# Nanobody substitutions against a PBS lyase HEAT-like repeat protein

The target was a PBS lyase HEAT-like repeat protein from Methanoregulaceae.

Target sequence: MDDADDNTPDNRLTDQPDNHSARNSARLEHFIAMLSDDDEVSRWKAAEALGRIGDPAAVDELIGALWDDNANVRMKAAWALGQIGDRRAYAPLKRLYRMETERTKEIIEEALERIRRGIAGGER

Starting nanobody, numbered sequentially rather than by an antibody scheme: QLQLVESGGGLVQAGGSMRLSCAASRNFDIYYIGWHRQAPGKQRELVAKITGSSTRYADSVKGRFTISRDNTKNTVYLQMNSLKVEDTAVYYCAAKVIDEFQRYWGQGTQVTVSS

Modelled complex:
Amino acid sequence: MDDADDNTPDNRLTDQPDNHSARNSARLEHFIAMLSDDDEVSRWKAAEALGRIGDPAAVDELIGALWDDNANVRMKAAWALGQIGDRRAYAPLKRLYRMETERTKEIIEEALERIRRGIAGGER
Amino acid sequence: QLQLVESGGGLVQAGGSMRLSCAASRNFDIYYIGWHRQAPGKQRELVAKITGSSTRYADSVKGRFTISRDNTKNTVYLQMNSLKVEDTAVYYCAAKVIDEFQRYWGQGTQVTVSS
């Protein structure tokens, strides 16, 4: 995705920005749907992919994945939320922190720090 | 324990409408609730879900199906319009509860769309 918005009136004559935005939206929707797959491997791979994409549109779905019955899915969801850095994840991550194992707690701590830095930086 | 009970399924002609209900034993601690379906010989797939304040739909049902929630009745609805034969499936309600590492499933309700 280049820096231009996806609805620019640019007359570049290619639909690349529009097609790129449509393909990115389709890709995002695909992985969001995969967070609800019956197979846990699909679910944690989806969480990883959503973290790499970094689009805040996935935040509510990833917050739901913090309560997945599979520990790897929970861990990847927490990691992904830290990568996105959206403040909506802060309280849910603190809530999960109290219930998780040591390894996942380390990931949650990093995610919380990334979110805090964004909040503090924005208020400076 | 959260219990989910689906109802409202049955036989409907193509082009028709039907509303499914999922009654939950509680709703104030449910983070995720949604509908999945499994057609004969196919894998179960997401149809629609509510997560927090967001709603999501499978591409195959966008514009035809609407998910909604009535917290006063602990019930989630799936309004299905413009039904097609390929919508024939067993429809399952699923939920995730805050502070529990468990996904809950209903027993399913059959929807059959005849031409």
């Amino acid at each position: 995705m280049d820096d231009a918005d996806d609805n620019t009136p640019d007359n570049r004559l290619t639909d690349q920005p529009d097609n790129h935005s449509a393909r990115n939206s389709a890709r995002l929707e695909h992985f969001i749907a995969m967070l609800s797959d019956d197979d846990e491997v699909s679910r944690w791979k989806a969480a990883e992919a959503l973290g790499r994409i970094g689009d805040p549109a996935a935040v509510d779905e990833l917050i739901g994945a913090l309560w997945d019955d599979n520990a790897n899915v929970r861990m990847k969801a927490a990691w992904a939320l830290g990568q996105i850095g959206d403040r909506r994840a802060y309280a849910p991550l603190k809530r999960l922190y109290r219930m998780e194992t040591e390894r996942t707690k380390e990931i949650i701590e990093e995610a919380l720090e990334r979110i805090r830095r964004g909040i503090a930086g924005g208020e400076r | 324990q959260l219990q989910l009970v689906e109802s409202g399924g049955g036989l409907v002609q193509a082009g028709g409408s039907m509303r499914l209900s999922c009654a939950a034993s509680r709703n104030f601690d449910i983070y995720y609730i949604g509908w999945h379906r499994q057609a004969p010989g196919k894998q179960r797939e997401l149809v629609a879900k509510i997560t927090g304040s967001s709603t999501r739909y499978a591409d195959s049902v966008k514009g035809r199906f609407t998910i909604s929630r009535d917290n006063t009745k602990n019930t989630v609805y799936l309004q299905m319009n413009s039904l097609k034969v390929e919508d024939t499936a067993v429809y399952y309600c699923a939920a995730k509860v805050i502070d529990e590492f468990q996904r809950y499933w209903g027993q399913g309700t059959q929807v059959t769309v005849s031409s």

All structures and effects on binding were predicted computationally, not measured.

## Lysine 49 to arginine and glutamine 102 to arginine

Changing lysine 49 to arginine in CDR2 and glutamine 102 to arginine in CDR3 strengthened the modelled interaction, and this mutant became the parent sequence. Arg49 kept a salt bridge to target Glu61 but lost lysine's hydrogen bonds to target Ser36 and the Ile32 backbone. Gln102 had only grazed the target, whereas Arg102 formed a backbone-to-backbone hydrogen bond with its Trp67. This mutant alone could not show which substitution helped.

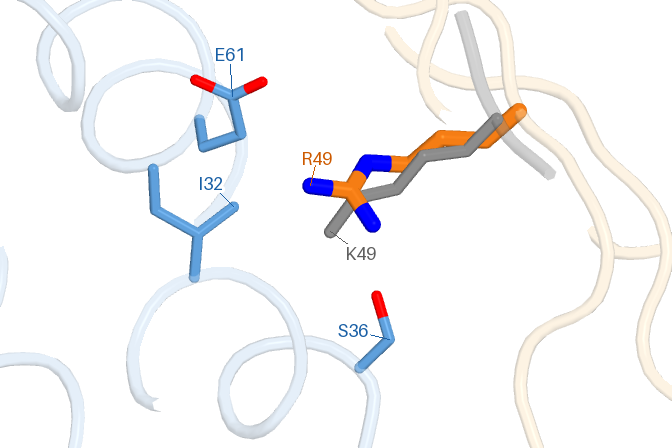
Lysine 49 to arginine, with the old side chain in gray, the new in orange, and target Ile32, Ser36 and Glu61 in blue. In every panel, a dashed line is a polar contact in that particular model; the description keeps to bonds found in a majority of the models.

## Arginine 49 to lysine

Returning arginine 49 to lysine ranked higher still and gave a new parent sequence. Lys49 traded the salt bridge with target Glu61 for its earlier hydrogen bonds to Ser36 and the Ile32 backbone, suggesting that its compact amine fitted this site better. Only Arg102 now differed from the start, so it accounted for the net gain. The contacts did not explain why, since here it merely brushed target Trp67 and Asp69.

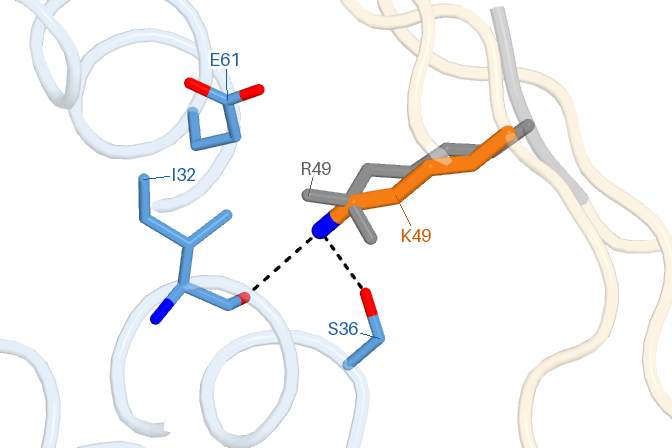
Arginine 49 to lysine, beside target Ile32, Ser36 and Glu61.

## Phenylalanine 101 to tyrosine and arginine 102 to phenylalanine

The CDR3 mutant combining phenylalanine 101 to tyrosine with arginine 102 to phenylalanine was far less likely to bind, by the model. Phe101 had nestled against target Trp67, Arg74, Leu96, Met99 and Glu100, and the mutant could not be placed reliably. An added hydroxyl may have suited that largely nonpolar patch poorly, but losing Arg102 could also have been responsible.

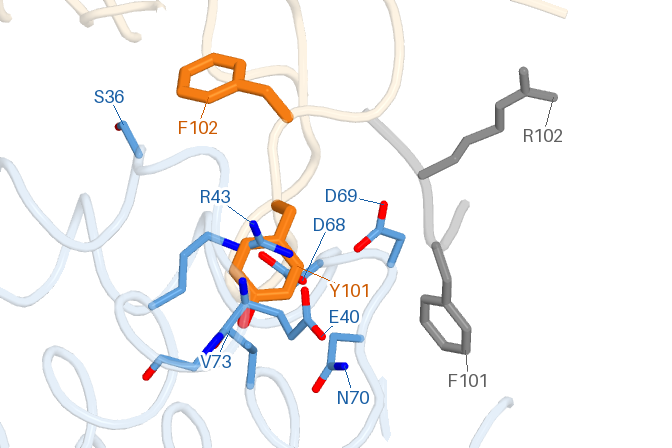
Phenylalanine 101 to tyrosine and arginine 102 to phenylalanine, overlaid on the parent's pose, with target residues including Arg43, Asp68 and Asp69.

## Arginine 103 to leucine

Substituting arginine 103 to leucine in CDR3 was predicted to diminish binding sharply. Arg103 had formed a salt bridge with target Asp38 and hydrogen bonds to the backbones of Ser36 and Asp37, while leucine made no lasting contact. Those polar links apparently outweighed any repulsion from the target's nearby Arg43.

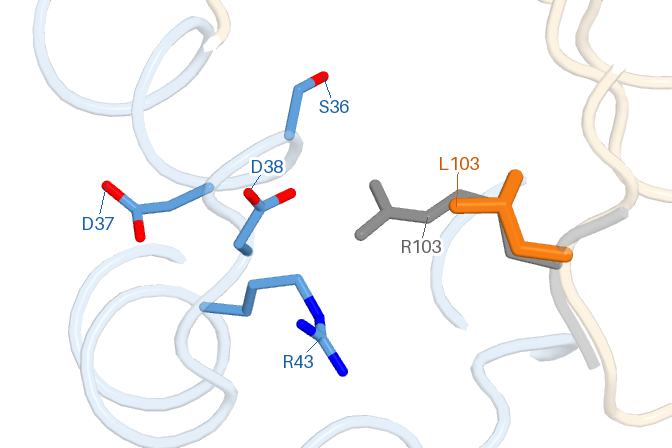
Arginine 103 to leucine, with target Ser36, Asp37, Asp38 and Arg43.

## Aspartate 99 to tyrosine

The CDR3 substitution of aspartate 99 to tyrosine ranked far lower than the parent sequence. Asp99 had rested against target Met99 and formed a salt bridge with Arg95. The mutant had no dependable binding mode, plausibly because a bulky neutral ring could not replace that charge pair.

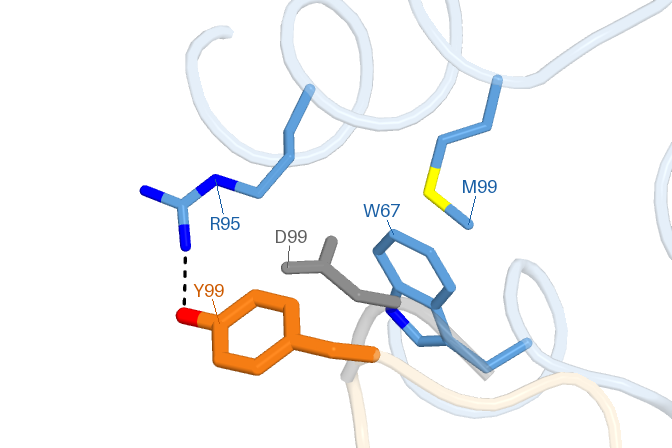
Aspartate 99 to tyrosine, near target Trp67, Arg95 and Met99.

## Serine 54 to isoleucine and arginine 56 to tyrosine

Together, serine 54 to isoleucine and arginine 56 to tyrosine in CDR2 made the modelled interaction much weaker. Ser54 had lain against target Asp60. Arg56 had paired with target Glu29 and Glu61, leaned on Ile32 and hydrogen-bonded to the Ala57 backbone. Their replacements only skimmed the target's Glu61 and Glu29, respectively. Removing a positive charge from this acidic patch was a likely cause, though neither substitution was tried alone.

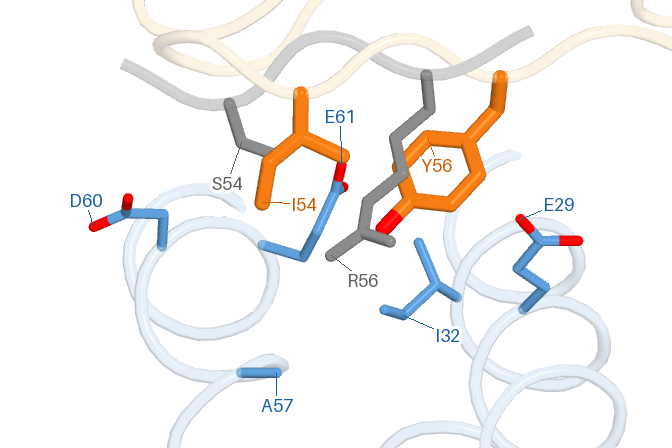
Arginine 56 to tyrosine and serine 54 to isoleucine, with target Glu29, Ile32, Ala57, Asp60 and Glu61.

## Tyrosine 32 to phenylalanine

Changing tyrosine 32 to phenylalanine in CDR1 gave a mutant expected to be a weaker binder. Both rings made only marginal contact with target Ser36. Elsewhere, the nanobody's Lys49, Ser53 and Arg103 each lost a hydrogen bond, although Lys49 gained a salt bridge to target Glu61. The hydroxyl may have helped organize the surrounding polar network.

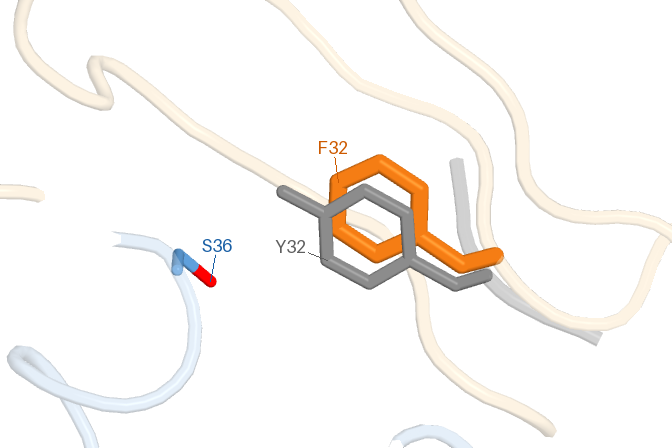
Tyrosine 32 to phenylalanine, beside target Ser36.

## Valine 97 to isoleucine and arginine 103 to glutamine

The pairing of valine 97 to isoleucine with arginine 103 to glutamine ranked lower. Either side chain at CDR3 position 97 scarcely reached target Trp67. Gln103 maintained none of arginine's bonds to target Ser36, Asp37 and Asp38, making that shorter, uncharged residue the likelier cause, though it was not isolated.

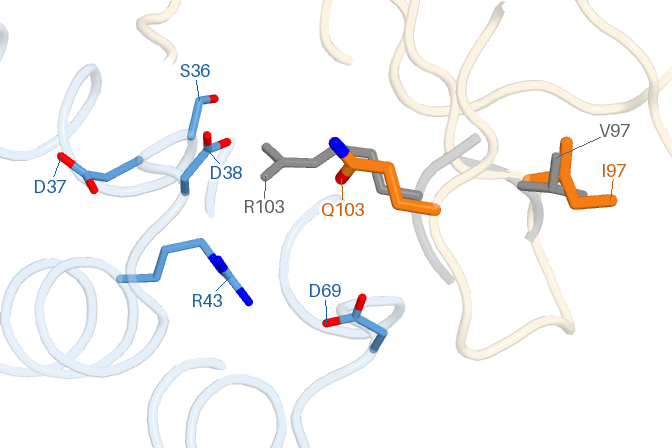
Arginine 103 to glutamine and valine 97 to isoleucine, with target Ser36, Asp37, Asp38, Arg43 and Asp69.

## Lysine 96 to leucine

By the model, changing lysine 96 to leucine in CDR3 made binding far less likely. Lys96 had formed a salt bridge with target Asp68, and no convincing complex emerged for the mutant. Leucine presumably left that carboxylate without a partner.

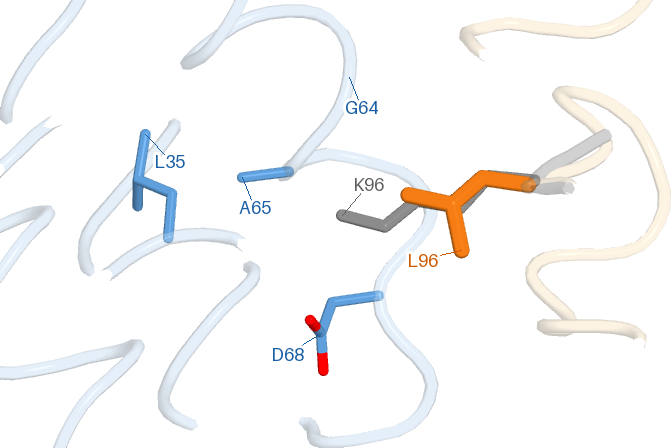
Lysine 96 to leucine, overlaid on the parent's pose near target Leu35, Gly64, Ala65 and Asp68.

## Lysine 96 to tyrosine and isoleucine 98 to threonine

Combining lysine 96 to tyrosine with isoleucine 98 to threonine was predicted to diminish binding greatly. The mutant's placement was uncertain. It lacked the charge that had paired with target Asp68, and it put a smaller polar residue where Ile98 had met target Trp67 and Arg95. Either change could have contributed.

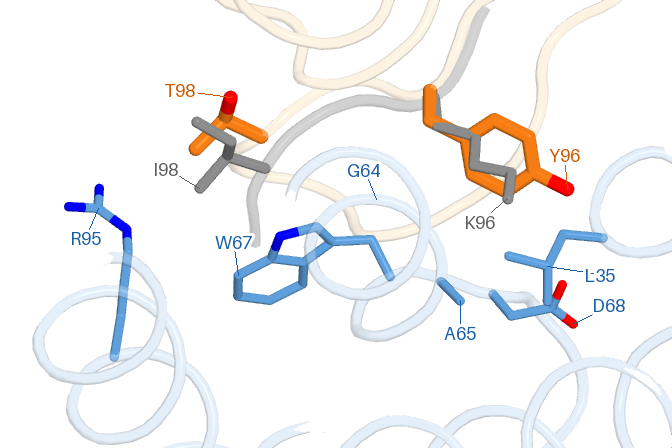
Lysine 96 to tyrosine and isoleucine 98 to threonine, overlaid on the parent's pose, with target residues including Trp67, Asp68 and Arg95.

## Threonine 51 to lysine

The threonine 51 to lysine mutant in CDR2 ranked far lower. Thr51 had sat against target Glu61, whereas the mutant found no reliable orientation. Although lysine complemented the nearby acidic residues in charge, it may have been too long for the space.

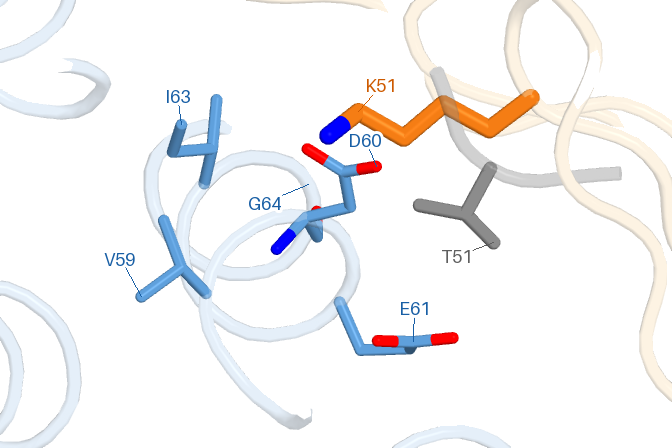
Threonine 51 to lysine, overlaid on the parent's pose near target Val59, Asp60, Glu61, Ile63 and Gly64.

## Serine 53 to asparagine

Changing serine 53 to asparagine in CDR2 was predicted to boost binding, and Asn53 joined Arg102 in the parent sequence. Ser53 had hydrogen-bonded to target Asp60 through both backbone and side chain. Asn53 kept only the backbone bond, so its contacts did not explain the gain.

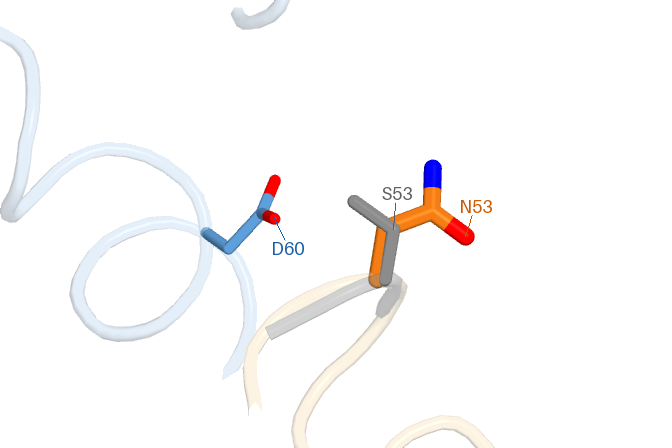
Serine 53 to asparagine, beside target Asp60.

## Glutamate 100 to aspartate and arginine 103 to lysine

With glutamate 100 to aspartate and arginine 103 to lysine, the modelled interaction became much weaker. CDR3 position 100 stayed at the fringe of the interface, near target Trp67. Lys103 preserved the positive charge but held none of the contacts with target Ser36, Asp37 and Asp38. This suggested a need for arginine's reach and multiple hydrogen-bond donors, although an effect of Asp100 could not be excluded.

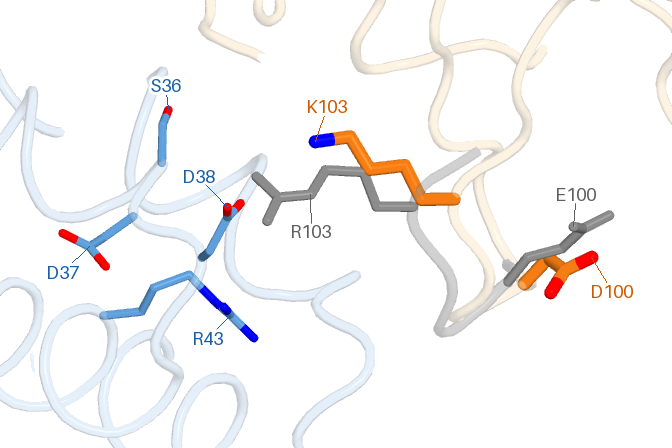
Arginine 103 to lysine and glutamate 100 to aspartate, with target Ser36, Asp37, Asp38 and Arg43.

## Isoleucine 98 to valine

Shortening isoleucine 98 to valine produced an expected weaker binder. Valine still lay against target Trp67 and Arg95, but with one carbon fewer it probably filled the space less well. The nanobody's Arg103 also lost its hydrogen bond to the backbone of target Asp37.

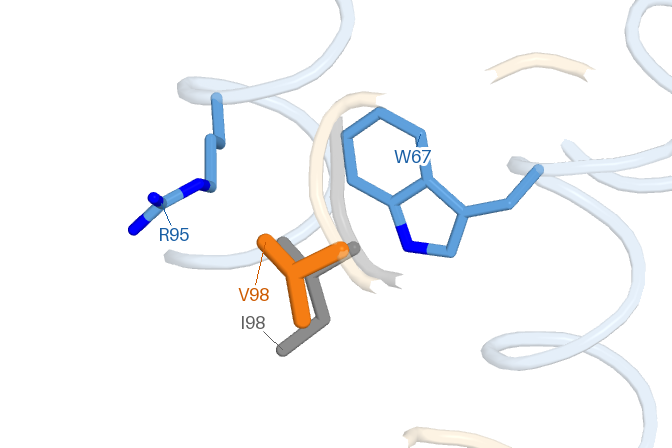
Isoleucine 98 to valine, with target Trp67 and Arg95.

## Lysine 49 to phenylalanine

The substitution of lysine 49 to phenylalanine ranked lower. The ring settled against target Glu61 but could not supply lysine's hydrogen bonds to Ser36 and the Ile32 backbone, and neighbouring CDR2 contacts shifted. Arginine had also lost both bonds and ranked below lysine, supporting the inference that they mattered.

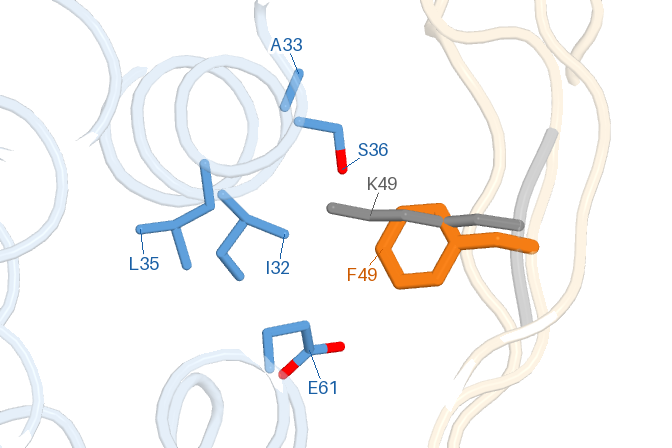
Lysine 49 to phenylalanine, near target Ile32, Ala33, Leu35, Ser36 and Glu61.

## Isoleucine 98 to serine

Predicted binding fell steeply on changing isoleucine 98 to serine. Serine still touched target Trp67 but no longer reached Arg95, and CDR2 lost contacts with target Asp60 and Glu61. A larger penalty than valine's was consistent with a need for nonpolar bulk here.

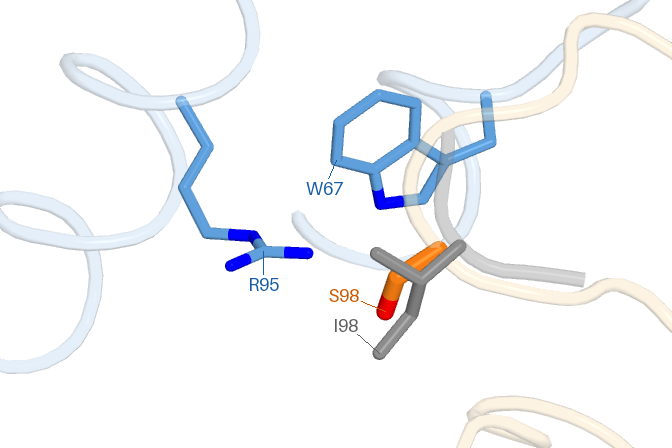
Isoleucine 98 to serine, with target Trp67 and Arg95.

## Serine 54 to tyrosine and aspartate 99 to glutamine

The mutant carrying serine 54 to tyrosine and aspartate 99 to glutamine was much less likely to bind, by the model. Ser54 had hydrogen-bonded to target Asp60 and Glu61, and Asp99 had paired with target Arg95. With no trustworthy structure for the mutant, crowding at position 54 and loss of charge at 99 both remained possible causes.

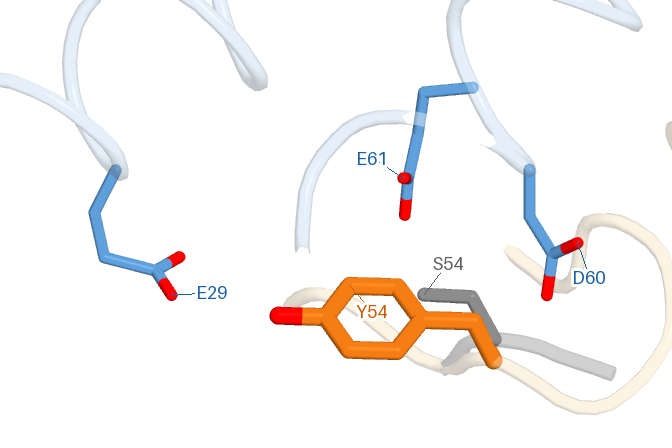
Serine 54 to tyrosine, overlaid on the parent's pose near target Glu29, Asp60 and Glu61.

## Isoleucine 98 to proline

Changing isoleucine 98 to proline weakened the modelled interaction. Proline retained contact with target Trp67 and Arg95, while CDR2 lost or rearranged bonds to target Asp60 and Glu61. Like valine, it cost less than serine, perhaps because it preserved some nonpolar surface.

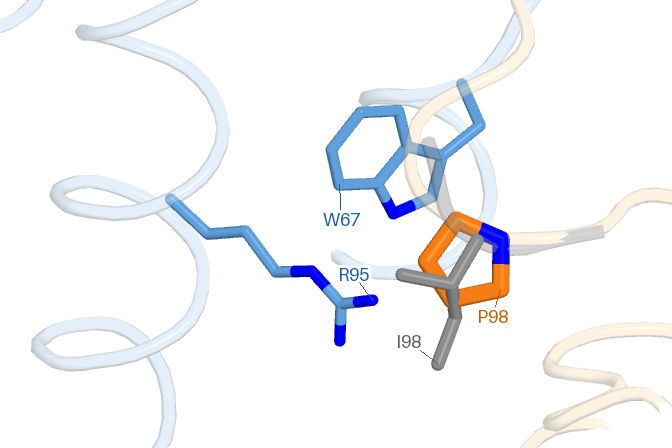
Isoleucine 98 to proline, with target Trp67 and Arg95.

## Glutamine 102 to arginine with serine 53 to asparagine

The best design overall carried glutamine 102 to arginine and serine 53 to asparagine. It ranked far higher than the starting nanobody, and its interface was predicted with confidence.

Final sequence: QLQLVESGGGLVQAGGSMRLSCAASRNFDIYYIGWHRQAPGKQRELVAKITGNSTRYADSVKGRFTISRDNTKNTVYLQMNSLKVEDTAVYYCAAKVIDEFRRYWGQGTQVTVSS

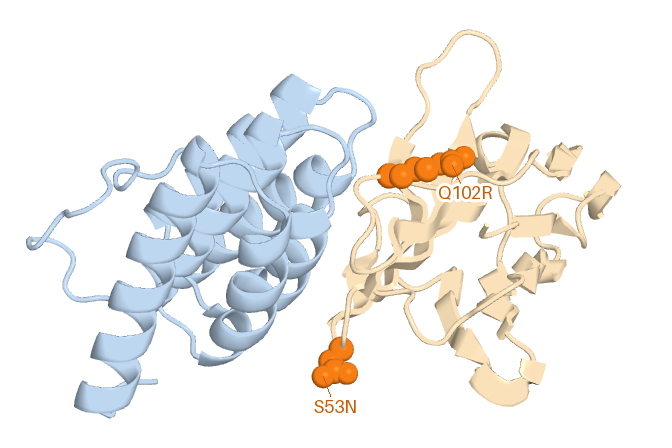
The whole final complex, with the target in pale blue, the nanobody in pale orange, and its Asn53 and Arg102 side chains as orange spheres.

## What this target wants from a binder

The predictions favored nonpolar CDR3 side chains around target Trp67, with isoleucine at 98 and, on less direct evidence, phenylalanine at 101. They also favored specific charges: Asp99 facing target Arg95, Arg103 reaching target Asp38 and the adjacent backbone, and probably Arg56 between target Glu29 and Glu61. Lysine was preferred at 96, where it paired with target Asp68 earlier and bonded to the target's Gly64 backbone in the final model.

Around target Ser36, the model preferred the hydrogen-bond donors Lys49 and Tyr32, both of which bonded to it in the final complex. Beside target Asp60 and Glu61, it favored compact polar residues: Thr51, Asn53 and possibly Ser54. Arg102 and Asn53 both helped without a clear structural reason. The nanobody's Tyr31 and framework His36, Arg44 and Leu46 also made contacts but were never varied.

The predictions argued against removing the paired charges, shrinking Ile98 or adding bulk at position 51. Even conservative substitutions, such as isoleucine 98 to valine and tyrosine 32 to phenylalanine, were expected to weaken binding.